The target is a FeoA-like domain from Eubacteriales, part of a protein family associated with ferrous iron transport.

Target sequence: MNLLNGVIGNEYIVLNINVDENIGRRLQALGLTNGTRVKILNNKKSGSIIFKVRGTRLAIGKKIAEGILVSEEE

Starting nanobody, numbered sequentially along the chain: QVQLVESGGSLVQPGGSLRLSCAASGRTSSIAIMGWFRQAPGKEREFVAAIIWSDGSTNYADSAKGRFTLSRDNTKNTVYLQMNSLKPDDTAVYYCAAIISSYEIYALDEADYWGQGTQVTVSS

The predicted pose of the binder on its target:
Amino acid sequence: MNLLNGVIGNEYIVLNINVDENIGRRLQALGLTNGTRVKILNNKKSGSIIFKVRGTRLAIGKKIAEGILVSEEE
Amino acid sequence: QVQLVESGGSLVQPGGSLRLSCAASGRTSSIAIMGWFRQAPGKEREFVAAIIWSDGSTNYADSAKGRFTLSRDNTKNTVYLQMNSLKPDDTAVYYCAAIISSYEIYALDEADYWGQGTQVTVSS
């Protein structure tokens, strides 16, 4: 599944980040890397997704969120 | 350039309410996100709330959920923070903050522009 499908309040583990190279580097610099736990804070699926990673709140658009593959935490 | 001016900070009793305002001026069409931070004496500045301008999405710090409401007036480039059920722990300087739309990824805990701050004091 991808981050755009994330449910508010749920946590996920990042599996892979399939986005443009410059965007991927920016996400990694902000702490979003493979194996990282993320929590969905708000999700307007046609607009912005707000999530928390390593204590940082990030907002991203739909296209970027579709490129972030995640799994449900066991 | 963007200028942010806060107002509404005051002394209030525990359990009271207060409404903060932040008016943006200058190149306001480039603002993507507006929000509020606070800093108590001897503590690090902390996130309180933010609103994404394009779609109205909000996020609140855990300490603010259920007590504070962030709203906006698109016609005045102004955000409001309605603070209810105030506690002594809410005592801080409250800063308005803005993030400029120059990229697709925004860190809500950072800002491009800051206001001068408005003092909120909650004590009996």

The site spans a helical patch (Asn22, Ile23, Arg26, Leu27, Leu30, Ile64) and strands that include Leu41, Asn42, Lys44, Ser48, Ile50 and Thr56 to Ile60. All structures and outcomes here come from computer prediction, not experiment. Each trial is compared with the parent sequence, the best design up to that point. Changed residues are always the binder's, and the residues they touch are the target's.

Trial 1 is Asp55→Tyr + Asp109→Gly. Asp55 in CDR2 hydrogen-bonds to Lys44 and Ser48, while Asp109 in CDR3 forms a salt bridge and a hydrogen bond with Arg57. Predicted binding is much weaker, and the parent stays. The variant has no reliable pose, plausibly because two polar anchors go at once.

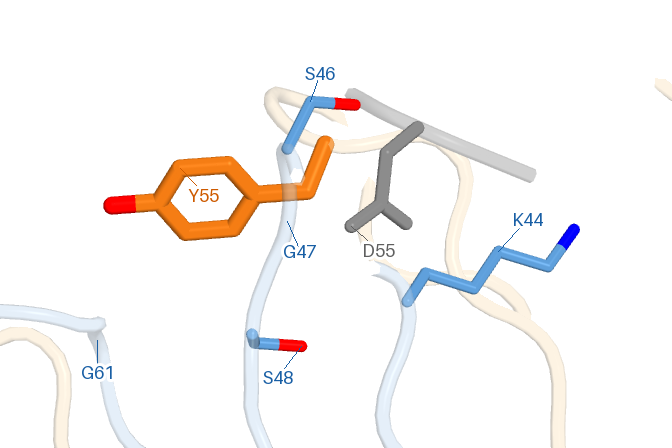
Asp55→Tyr near target Lys44 and Ser48, with the old side chain gray, the new one orange and target residues blue. Throughout, dashed lines are the polar contacts of just the one model drawn; some don't hold up in repeat predictions, and the text doesn't count them.

Trial 2 is Ile33→Val + Gly56→Val. Ile33 in CDR1 has no steady contact, and Gly56 in CDR2 only grazes Lys44. The pair is predicted to stabilize the complex and is carried forward. Neither valine adds a contact, so any effect is probably indirect: binder Ile52 now packs on Ser48, Tyr106 packs on Ala59, and Glu104 forms a backbone hydrogen bond with Gly61.

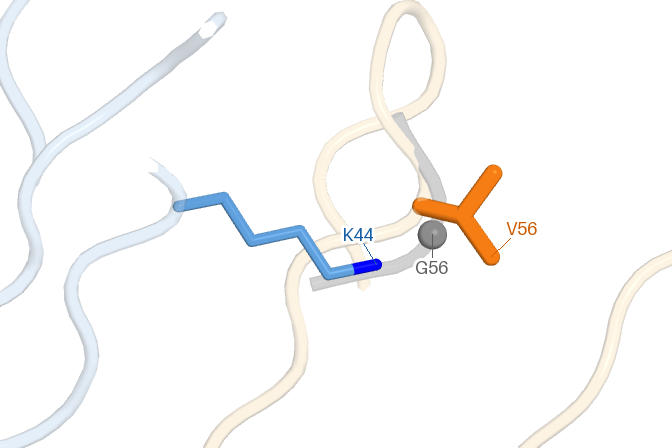
Gly56→Val beside target Lys44.

Trial 3 is Asn59→Ser + Tyr103→Phe + Glu104→Pro. Asn59 in CDR2 packs on Leu41 and Ile50 and hydrogen-bonds to Arg57. In CDR3, Tyr103 brushes Ile23 and Ile64, and Glu104 bonds to Gly61. The result is a predicted gain, and all three enter the parent sequence. Ser59 keeps only Ile50, Phe103 meets Asn22, and Pro104 packs on Ile23 and Ile64, though binder Ile105 loses Ile64. Nonpolar rings may suit this largely hydrophobic patch, but no change can be credited alone.

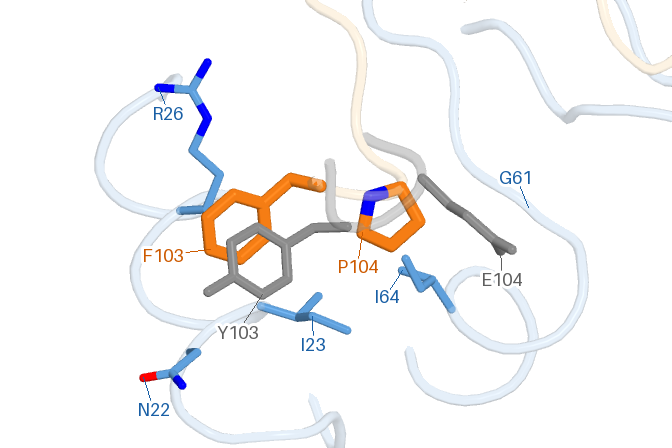
Glu104→Pro and Tyr103→Phe among target Asn22, Ile23, Arg26 and Ile64.

Trial 4 is Ser57→Ala + Leu108→Ala. Ser57 in CDR2 lightly touches Ser48 and Ile50, while Leu108 in CDR3 pairs its backbone with Arg57 and packs on Arg57 and Ala59. A large predicted loss follows, with no dependable pose. Alanine may be too small to replace the leucine's packing.

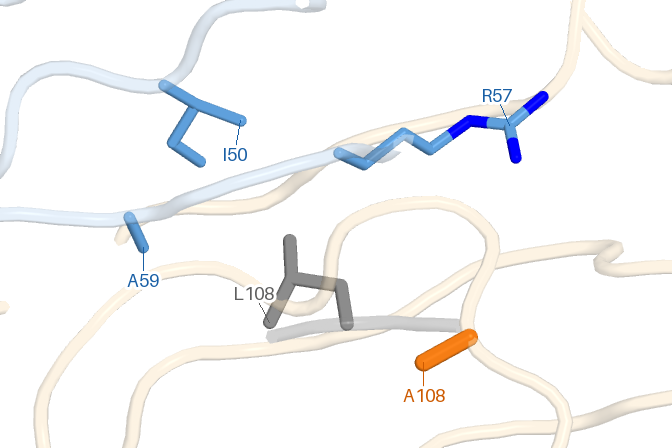
Leu108→Ala laid onto the parent's pose, near target Ile50, Arg57 and Ala59.

Trial 5, Tyr106→Glu + Leu108→Arg, alters that leucine and a tyrosine that both packs on Ala59 and pairs with its backbone. It is predicted to destabilize the complex severely, and the binder cannot be placed with confidence. Charges probably sit poorly where these side chains packed, especially an arginine next to target Arg57.

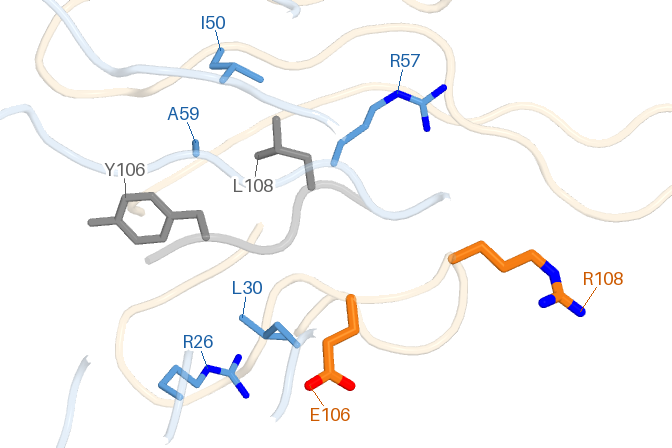
Tyr106→Glu and Leu108→Arg laid onto the parent's pose, near target Ile50, Arg57 and Ala59.

Trial 6 is Ile52→Ala + Ser59→Ile + Tyr106→Asp. The first two residues, both in CDR2, rest on Ile50, and Tyr106 lies against Ala59. Predicted binding is far weaker, and the pose is uncertain. Removing two large packing side chains could be responsible, though the three effects cannot be separated.

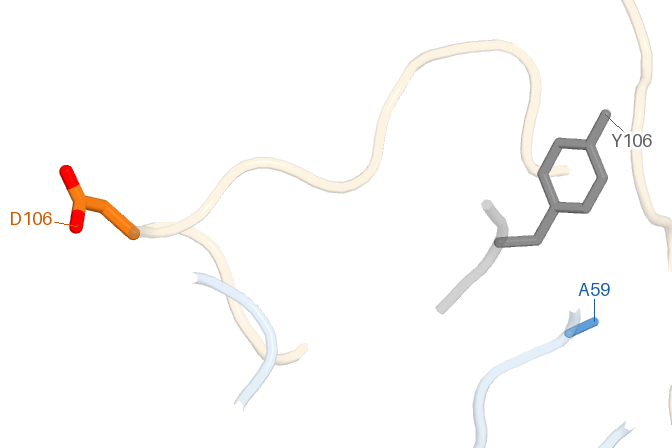
Tyr106→Asp laid onto the parent's pose, beside target Ala59.

Trial 7 is Ser59→Gln + Ala107→Val. Ser59 packs on Ile50, and Ala107 in CDR3 just reaches Leu30, Arg57 and Leu58. Predicted binding is stronger, making this the new parent sequence. Gln59 packs on both Leu41 and Ile50, and Val107 on Leu30 and Leu58, while binder Asp55 loses a contact with Gly47. Modestly larger side chains seem to fill spare room over hydrophobic residues.

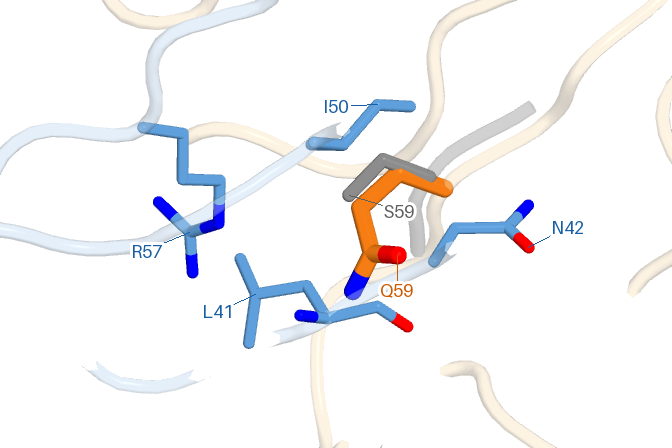
Ser59→Gln near target Leu41, Asn42, Ile50 and Arg57.

Trial 8 is Ser57→Gly + Pro104→Leu + Leu108→Arg. Ser57 makes only glancing contacts, Pro104 sits on Ile23 and Ile64, and Leu108 covers Ile50, Arg57 and Ala59. The predicted loss is large, and no trustworthy pose emerges. As in trial 5, arginine at 108 is a suspect, and losing proline may also loosen the loop.

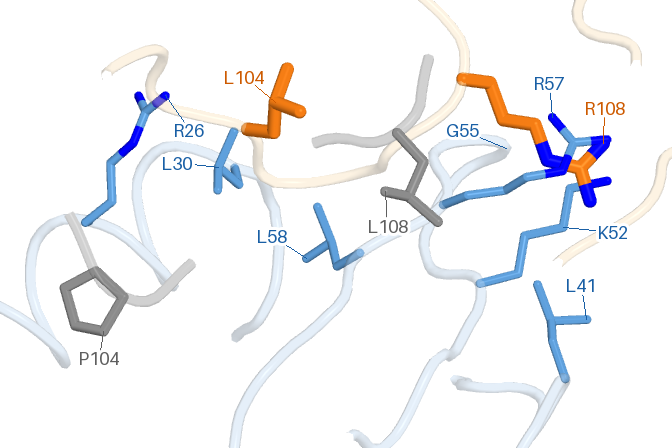
Pro104→Leu and Leu108→Arg laid onto the parent's pose, with target Arg26, Leu30, Leu41 and Arg57.

Trial 9, Ser57→Gly + Asp109→Glu, changes the same serine and the aspartate paired with Arg57. The complex is predicted to be much less stable. Glu109 keeps the salt bridge and hydrogen bond and adds Thr56, and Gly57 still grazes Asn42 and Lys44. However, binder Asp55 loses its backbone bond to Lys44, and Leu108 leaves Ala59. The longer acid or the flexible glycine may shift the loops.

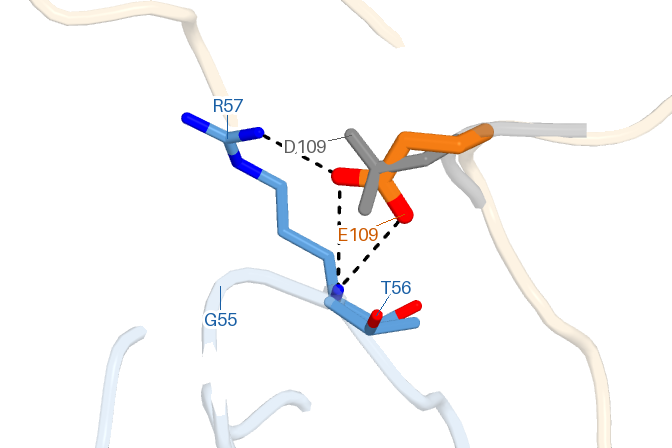
Asp109→Glu beside target Gly55, Thr56 and Arg57.

Trial 10, Ser57→Ala + Asp109→Leu, again involves the lightly engaged serine and the partner of Arg57. Predicted binding weakens sharply, leaving the pose unresolved. Leucine cannot form the salt bridge, a likely cost, though Ala57 may contribute.

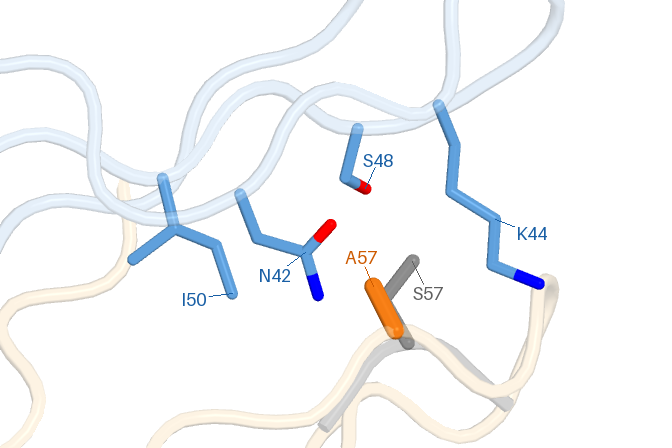
Ser57→Ala near target Asn42, Lys44, Ser48 and Ile50.

Trial 11 is Val56→Ile + Tyr106→Trp + Asp109→Tyr. Val56 skims Lys44, Tyr106 lies on Ala59, and Asp109 holds Arg57. These changes bring a heavy predicted loss and no credible pose. The acid is gone, and two bulkier side chains may crowd the target strand.

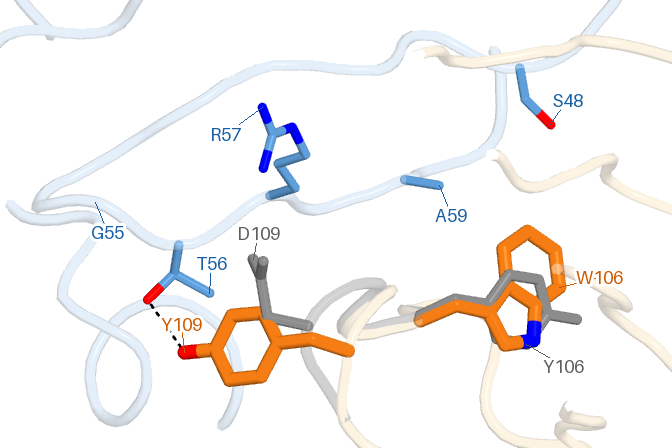
Tyr106→Trp and Asp109→Tyr near target Thr56, Arg57 and Ala59.

Trial 12 is Ile105→Trp + Tyr106→Leu. Ile105 in CDR3 packs on Arg26, Leu27 and Ile60, and Tyr106 on Ala59. The pair is predicted to destabilize the complex greatly. Trp105 reaches Ile23 and Leu30 but gives up Ile60, and Leu106 keeps only the backbone bond. Binder Phe103 loses Ile23 and Leu108 loses Ala59, suggesting that the loop sits less snugly.

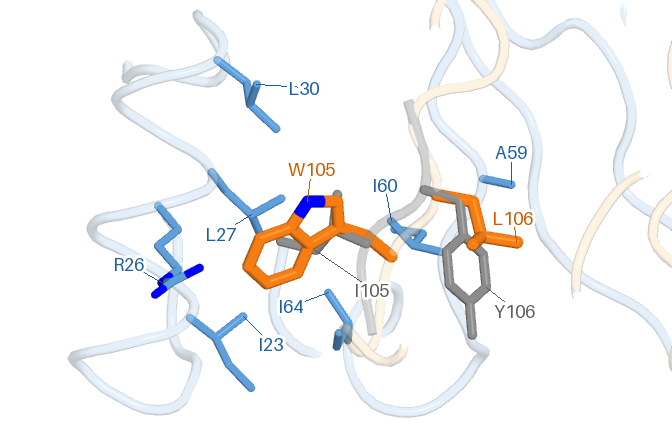
Ile105→Trp and Tyr106→Leu among target Ile23, Arg26, Leu27, Leu30, Ala59 and Ile60.

Trial 13 is Thr58→Tyr + Leu108→Val. Thr58 in CDR2 bonds to Asn42 through its backbone, and Leu108 spans Ile50, Arg57 and Ala59. Predicted binding is much weaker. Both backbone bonds survive and binder Asp55 regains Gly47, but Val108 packs only on Arg57, probably being too short to reach the other two.

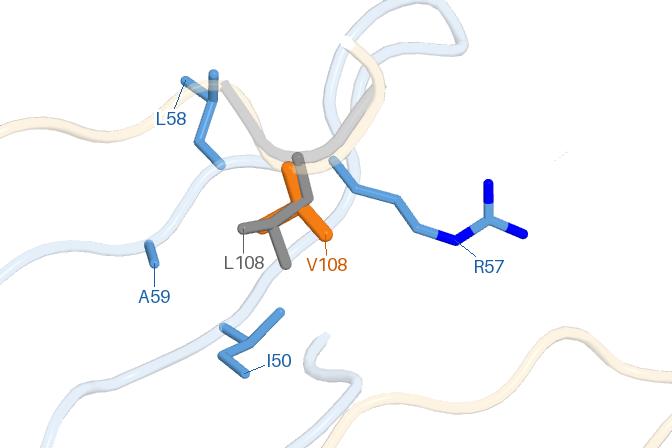
Leu108→Val near target Ile50, Arg57 and Ala59.

Trial 14 is Val107→Ala + Asp109→Glu. Val107 packs on Leu30 and Leu58, and Asp109 pairs with Arg57. The outcome is a large predicted loss. Ala107 makes only faint contacts, and although Glu109 keeps the salt bridge, binder Leu108 loses Ile50 and Ala59. Both glutamate variants lose that Ala59 contact, hinting that the acid's length matters.

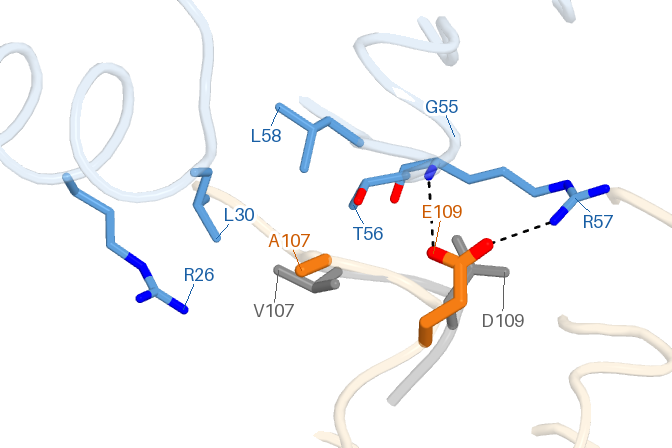
Asp109→Glu and Val107→Ala near target Leu30, Thr56, Arg57 and Leu58.

Trial 15 is Thr58→Asn + Phe103→Arg + Leu108→Phe. Thr58 bonds to Asn42, Phe103 now covers Asn22, Ile23 and Arg26, and Leu108 spans Ile50, Arg57 and Ala59. Predicted stability falls steeply. Asn58 and Phe108 preserve their contacts, but Arg103 makes no lasting ones, perhaps repelled by target Arg26. Binder Glu110 gains a salt bridge to Arg26, while Pro104 loses Ile64, and Asp55 and Asp109 each lose a hydrogen bond.

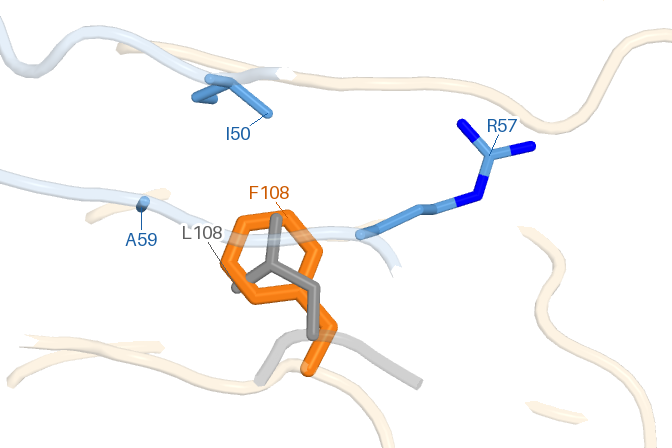
Leu108→Phe near target Ile50, Arg57 and Ala59.

Trial 16, Pro104→Glu + Tyr106→Phe, replaces the residues packing on Ile23 and Ile64 and on Ala59, respectively. Predicted binding is weaker. Glu104 only skims the surface, Phe106 retains just the backbone bond, and binder Phe103 loses Ile23 and Arg26. Proline may help hold its neighbor against the helix, though the tyrosine's hydroxyl could also matter.

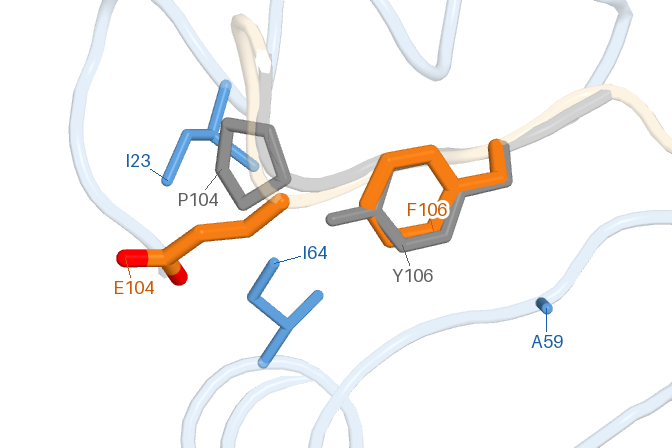
Pro104→Glu and Tyr106→Phe near target Ile23, Ala59 and Ile64.

Trial 17 is Gln59→Leu + Val107→Trp + Leu108→Phe. Gln59 rests on Leu41 and Ile50, Val107 on Leu30 and Leu58, and Leu108 on Ile50, Arg57 and Ala59. The set is predicted to destabilize the complex badly and yields no convincing pose. Two adjacent aromatics probably overfill the space along the strand.

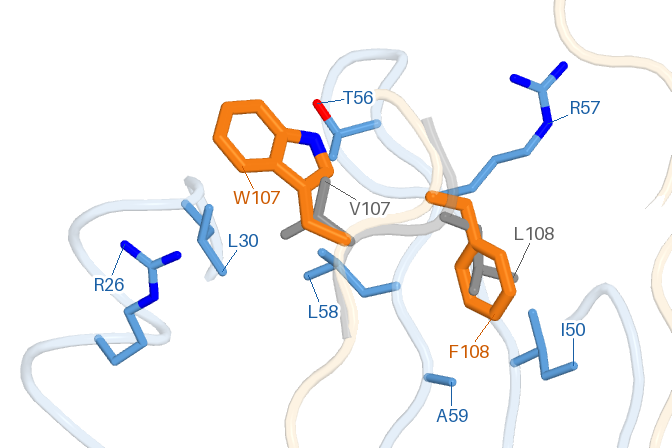
Val107→Trp and Leu108→Phe laid onto the parent's pose, near target Leu30, Ile50, Arg57 and Leu58.

The best design comes from trial 7 and carries Ile33→Val + Gly56→Val + Asn59→Gln + Tyr103→Phe + Glu104→Pro + Ala107→Val. Its interface is modelled with confidence, and its predicted binding is much stronger than the starting nanobody's.

Final sequence: QVQLVESGGSLVQPGGSLRLSCAASGRTSSIAVMGWFRQAPGKEREFVAAIIWSDVSTQYADSAKGRFTLSRDNTKNTVYLQMNSLKPDDTAVYYCAAIISSFPIYVLDEADYWGQGTQVTVSS

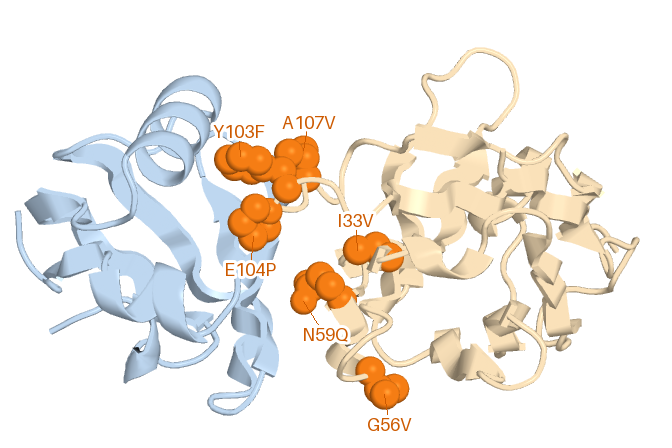
The final complex, with the target pale blue, the binder pale orange and side chains that differ from the start as orange spheres.

The predictions favor a CDR3 that covers the helical patch with nonpolar side chains (Phe103, Pro104, Ile105 and a modestly sized Val107) and pairs with the target strand through the backbones of Tyr106 and Leu108. Target Arg57 is best met by the short acid Asp109, with Leu108 and framework Phe47 packed against it. In CDR2, the favored arrangement has Asp55 bonding to Lys44 and Ser48, the Thr58 backbone bonding to Asn42, and Ile52 and Gln59 resting on Ile50.

Since changes came in groups, single-position preferences remain inferences. Still, every variant that alters Tyr106, Leu108 or Asp109 is a predicted loss, even with similar replacements. The predictions argue against charges at binder positions 103, 104, 106 and 108, tryptophan at 105 to 107, and shortening Leu108.